Q: What is the target?

A: A helix-turn-helix transcriptional regulator from Streptococcus suis, possibly just one domain of it. The binder is a nanobody.

Q: Here is the target sequence: MKYQNNIQKIRKQHKLTQQELADEVGITSRTLQRYESGESEIKLSKATILADYFDVPVSEIVNYNVPEDSVIITKDTYDLLVDGFNKYEAIKSSIRNLLDL

And the starting nanobody: QVQLVESGGGLVQAGGSLRLSCAASGSITSFGPMGWYRQAPGKQREVVATSLRSGYTTYADSVKGRFTISRDNDKNTVDLQMNNLKPEDTADYYCRAIPGYYAPSRDPYWGQGTQVTVSS

Where do they meet?

A: Around target D23, E24, V25, I49, D52, Y53 and F54, in helices, and D55, in a loop. The site mixes acidic and hydrophobic side chains. Numbering is sequential along each chain, not an antibody scheme. All structures and binding effects here are computed, not measured, and may be mistaken.

Q: Each step mutates the best binder so far, the reference. What does I98R+R106F do in CDR3?

A: Predicted affinity rises, making this the reference. I98 only grazes target Y53, whereas arginine hydrogen-bonds to it and forms a salt bridge with target E24. Position 106 trades a hydrogen bond to the target F54 backbone for packing against H14, Y53 and F54. Either mutation could be responsible, and the gain comes despite binder T50 and T58 losing hydrogen bonds to E24.

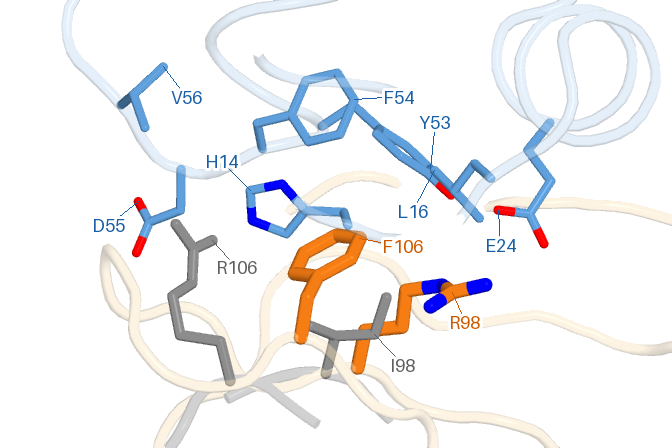
R106F and I98R near target H14, E24, Y53 and F54, with old side chains gray, new ones orange and target residues blue. Dashes in these pictures mark polar contacts in a single prediction; some don't hold up in repeat predictions, and the text doesn't count them.

Q: And P33H, in CDR1?

A: It ranks far lower. Histidine keeps proline's contact with target Y53 and reaches E24, but framework Y37 loses its hydrogen bond to E24 and V47 leaves target D23. The larger ring may disturb the neighboring fit.

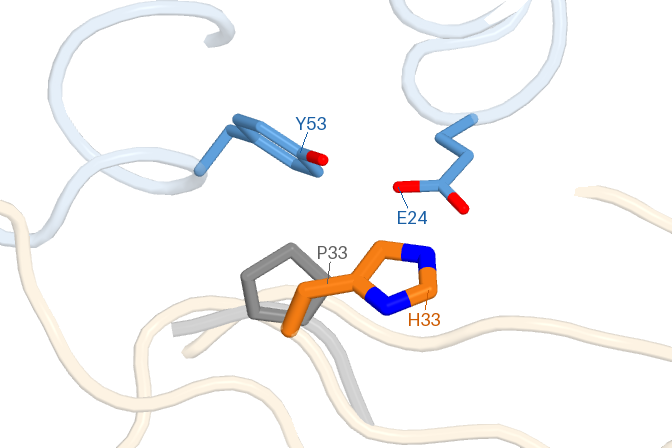
P33H near target E24 and Y53, with the old binder laid onto the new pose.

Q: What about R53Y+S54A+R96G+F106L, across CDR2 and CDR3?

A: Predicted affinity falls. Binder R53 gives up its salt bridge to target D55, and R96 and R98 both lose theirs to E24. Alanine drops serine's side-chain bond to target D52, while leucine touches target Q13 and H14 but misses Y53 and F54. New backbone bonds elsewhere apparently cannot compensate.

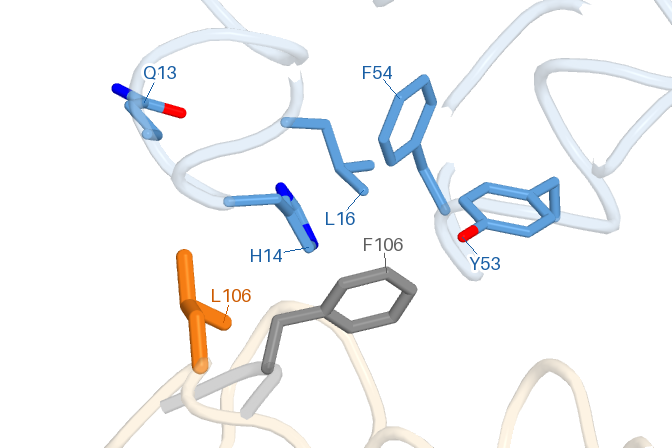
F106L near target Q13, H14, Y53 and F54.

Q: L52D+G100A+Y101F+F106I, in the same loops?

A: This ranks much worse, with no reliable pose to inspect. Binder L52 lies against target D52 and Y53 in the reference, so an aspartate there might be repelled by the acid, but the mutations cannot be separated.

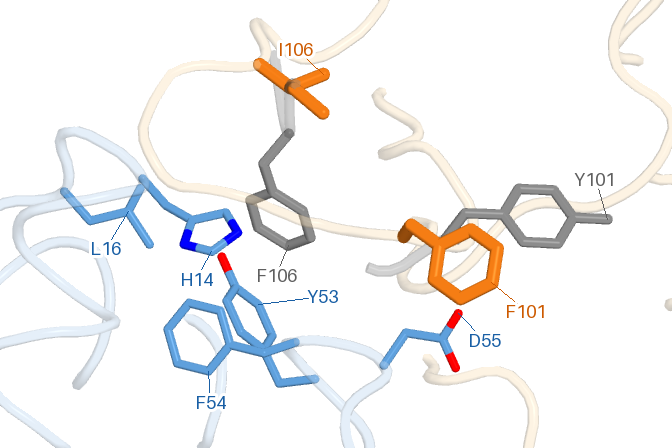
Y101F and F106I near target H14, Y53, F54 and D55, with the variant laid onto the earlier pose.

Q: What does Y101S do in CDR3?

A: It ranks higher and is carried forward. Tyrosine bonds to target D55 through its backbone; serine hydrogen-bonds to D55 and also packs against it. A small hydroxyl side chain seems to suit this acidic loop residue better than a bulky ring.

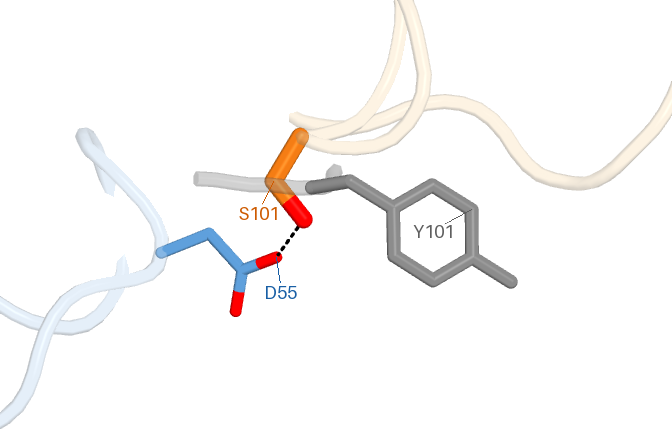
Y101S beside target D55.

Q: And T50I, in CDR2?

A: Predicted affinity is essentially unchanged, so the reference stays. In it, threonine hydrogen-bonds to the target E24 backbone and packs against that residue. Isoleucine keeps only the packing, suggesting the bond is dispensable.

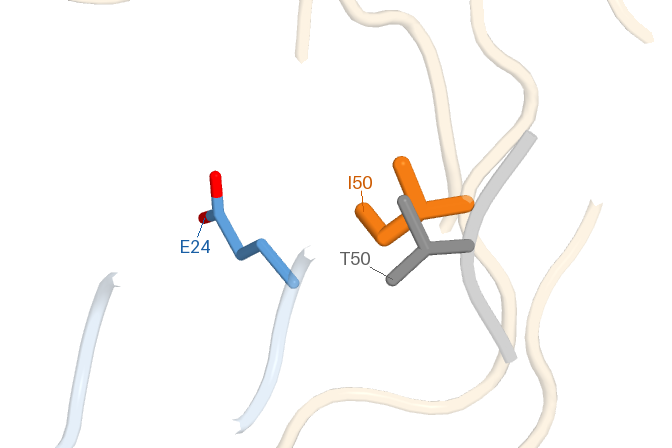
T50I beside target E24.

Q: What about T50I+S54K+T58N+R96T, mostly in CDR2?

A: Predicted affinity rises, and this becomes the reference. Asparagine adds hydrogen bonds to the backbone of target D23 and E24, while I50 still rests on E24. Lysine keeps the backbone bond to target D52 and packs there, its charge plausibly welcome. Binder L52 now reaches target I49, and F106 reaches L16. The salt bridges from binder R96 and R53 disappear, so neither looks essential. No single mutation can take the credit.

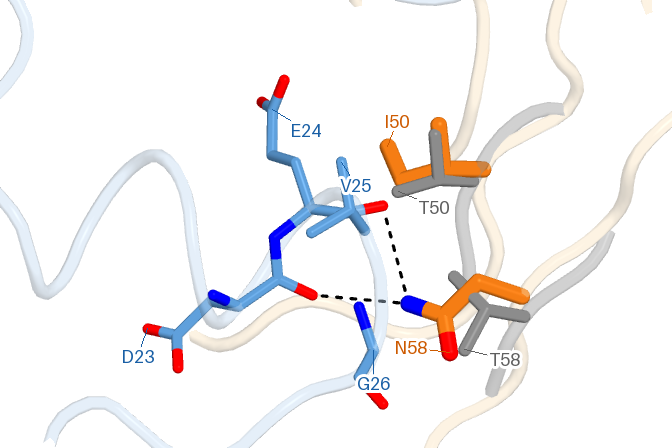
T58N and T50I near target D23, E24, V25 and G26.

Q: How does P33N+I50V+L52F+K54E fare, in CDR1 and CDR2?

A: It ranks far worse. Asparagine gains a bond to the target Y53 backbone, phenylalanine adds target V25, and positions 50 and 54 keep their partners, though binder F106 leaves target L16. The contacts hardly explain the drop; placing glutamate against target D52 may contribute.

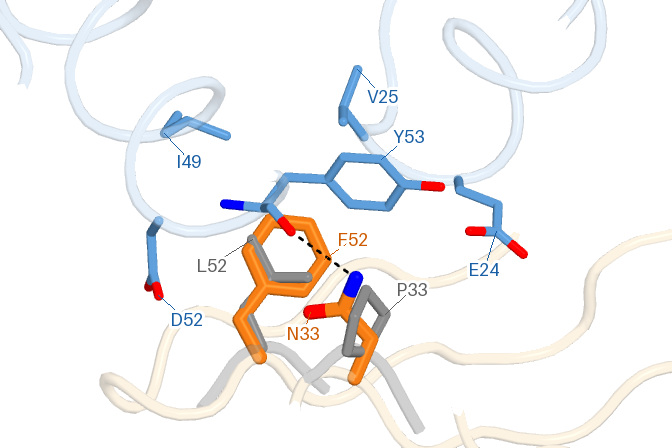
L52F and P33N near target V25, I49, D52 and Y53.

Q: I50H+Y56W, both in CDR2?

A: Predicted affinity falls. Histidine still touches target E24. Tryptophan keeps target I49 but, lacking tyrosine's hydroxyl, loses the bond to the V25 backbone. Binder L52 also parts from I49, perhaps crowded by the larger rings.

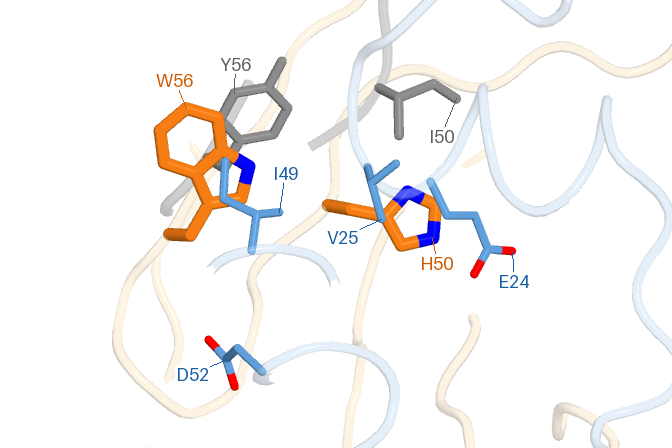
Y56W and I50H near target E24, V25 and I49.

Q: And L52I+R53S+Y56H+R98N?

A: It ranks far lower, and the pose shifts. In CDR3, asparagine retains only a hydrogen bond to target E24, without arginine's salt bridge or its bond to Y53. In CDR2, isoleucine trades target I49 for V25, and histidine loses the V25 backbone bond. Serine and histidine bond to target D52, but binder K54 leaves it, so the new bonds accompany a broad rearrangement.

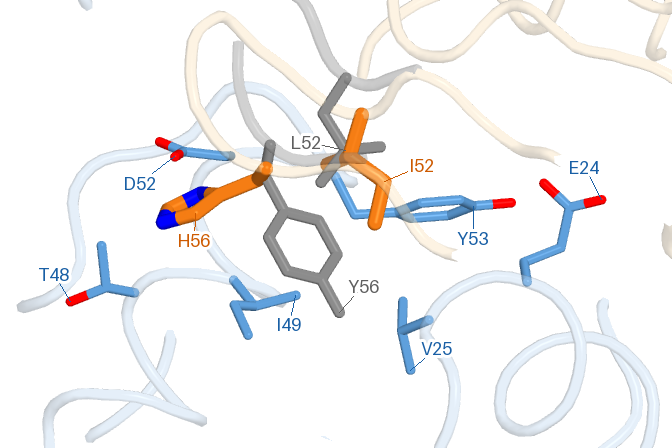
L52I and Y56H near target V25, I49, D52 and Y53, with the old binder laid onto the new pose.

Q: What does I50T+L52F+N58T+F106R do?

A: Predicted affinity falls sharply. Arginine touches target Q13 and H14, abandoning L16 and Y53, which probably prefer a hydrophobic ring. Phenylalanine at 52 again adds target V25, but T50 only brushes E24 and T58 loses D23 and G26. Binder Y56 and S101 also lose their bonds to target V25 and D55.

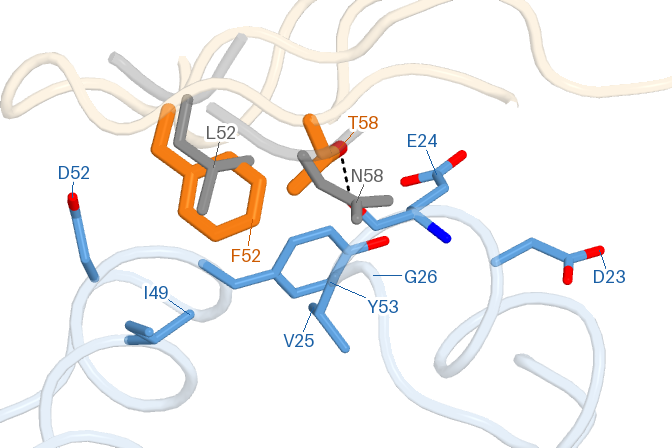
L52F and N58T near target D23, E24, V25, I49 and Y53.

Q: What about L52N alone?

A: It ranks worse. Leucine spans target I49, D52 and Y53, whereas asparagine touches only Y53, and binder K54 loses its backbone bond to D52. Since the side chains are similar in size, this points to a need for hydrophobic packing.

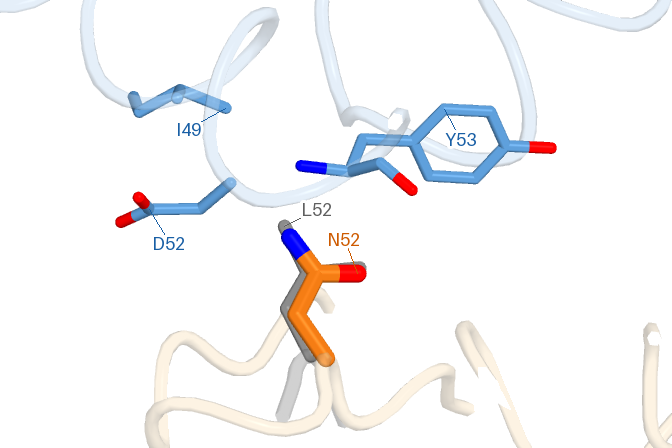
L52N near target I49, D52 and Y53.

Q: And I50V+L52N+S101E+F106Y?

A: The design ranks much lower, and its placement is uncertain. L52N already costs something alone, and glutamate at 101 could repel target D55, though no dependable contacts confirm that.

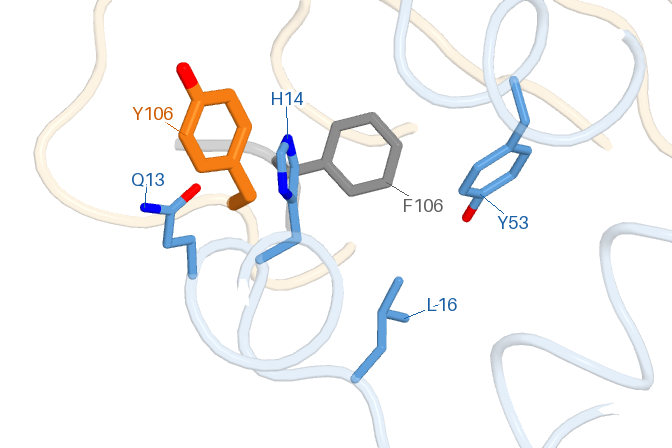
F106Y near target Q13, H14, L16 and Y53.

Q: S30G+P33A+L52R+F106R, spanning the CDRs?

A: Predicted affinity falls steeply, with no trustworthy pose. Binder S30 has no stable target contact to lose, but P33, L52 and F106 all rest on target Y53 in the reference. Replacing them together plausibly dismantles that packing.

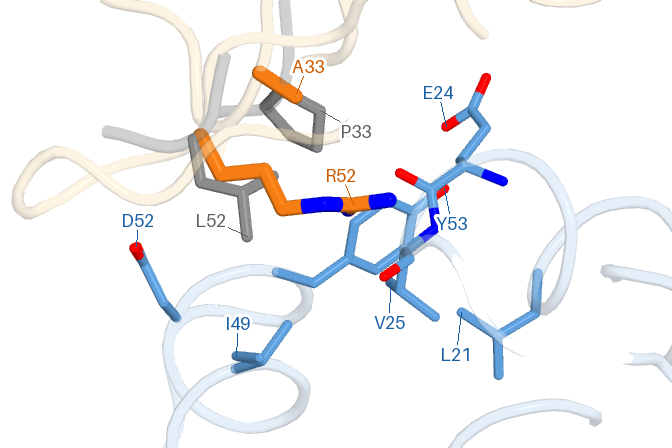
L52R and P33A near target I49, D52 and Y53, with the variant laid onto the earlier pose.

Q: How about P33V+L52F+Y56L+N58D?

A: It ranks far worse, again without a settled pose. Leucine cannot make tyrosine's bond to the target V25 backbone, and aspartate would sit near acidic D23 and E24. Both explanations are tentative.

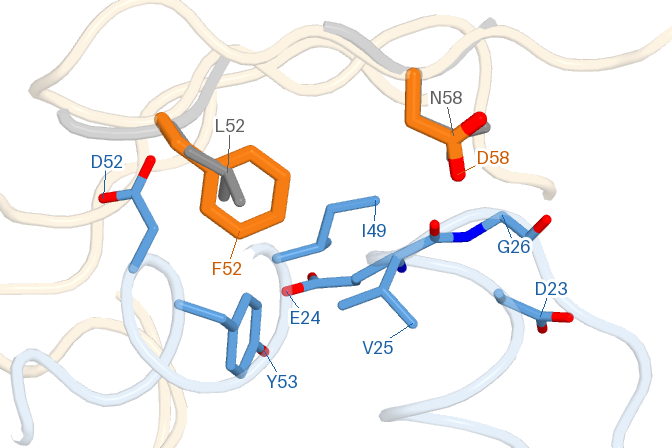
L52F and N58D near target D23, E24, V25 and Y53, with the variant laid onto the earlier pose.

Q: And I50T+N58T+S101Y+F106R?

A: Predicted affinity falls a long way. T50 gains a bond to the target E24 backbone, while position 58 loses its backbone bonds. Neither Y101 nor R106 holds a lasting contact, so losing their grip on target D55, H14, L16 and Y53 is the likelier cause.

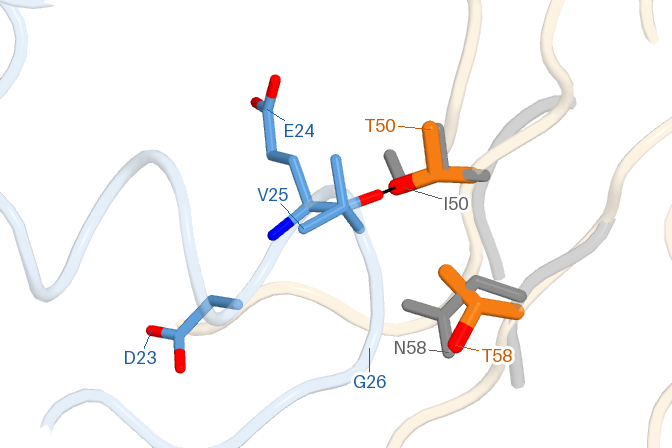
N58T and I50T near target D23, E24, V25 and G26.

Q: What does I50S+N58D do?

A: It ranks far lower, with a shifted pose. Serine bonds to the target E24 backbone, but aspartate keeps only target G26, losing V25 and the bonds to D23 and E24. Repulsion from those acids is a plausible reason.

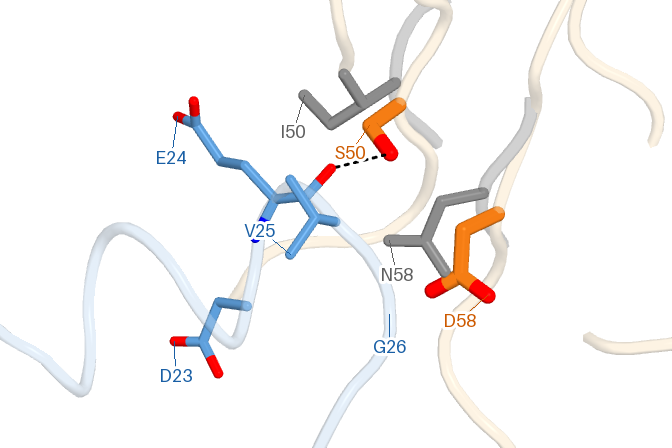
N58D and I50S near target D23, E24, V25 and G26.

Q: And N58T alone?

A: It ranks about level, so asparagine stays. Threonine still packs against target V25 and G26 without bonding to the D23 and E24 backbone. Those bonds therefore seem to add little, and their loss alone is unlikely to explain the previous step.

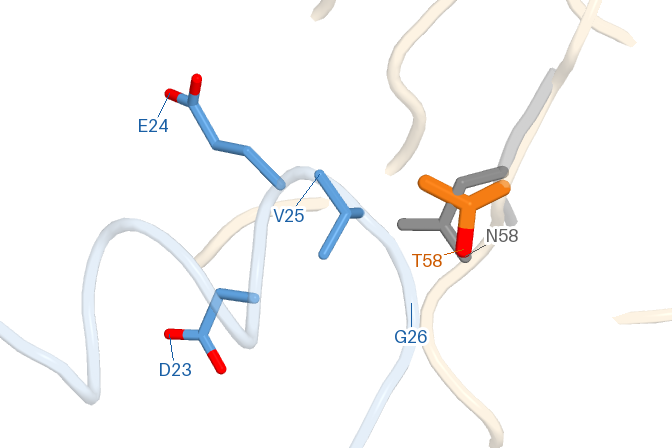
N58T near target D23, E24, V25 and G26.

Q: Which design comes out best?

A: The one carrying T50I+S54K+T58N+R96T+I98R+Y101S+R106F. It ranks far better than the start, with a confidently predicted interface.

Its sequence is: QVQLVESGGGLVQAGGSLRLSCAASGSITSFGPMGWYRQAPGKQREVVAISLRKGYTNYADSVKGRFTISRDNDKNTVDLQMNNLKPEDTADYYCTARPGSYAPSFDPYWGQGTQVTVSS

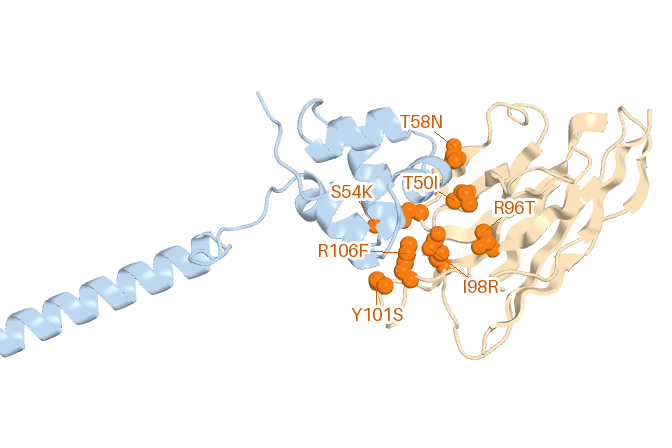
The final complex, with the target pale blue, the binder pale orange and side chains differing from the start as orange spheres.

Q: What does this target want from a binder?

A: The predictions favor hydrophobic packing around target Y53, from binder P33, L52 and F106, with polar partners for the nearby acids: R98 and framework Y37 for target E24, and a small S101 for D55. Binder Y56 bonds to the target V25 backbone, and K54 lies against D52. Single mutations support P33, L52 and S101; the case for F106, R98, Y56 and K54 rests on combinations. Position 50 accepts threonine or isoleucine, and 58 asparagine or threonine.

They disfavor histidine at 33, a polar residue at 52 and tyrosine at 101. Less certainly, they argue against replacing F106 or placing acidic side chains against this already acidic surface.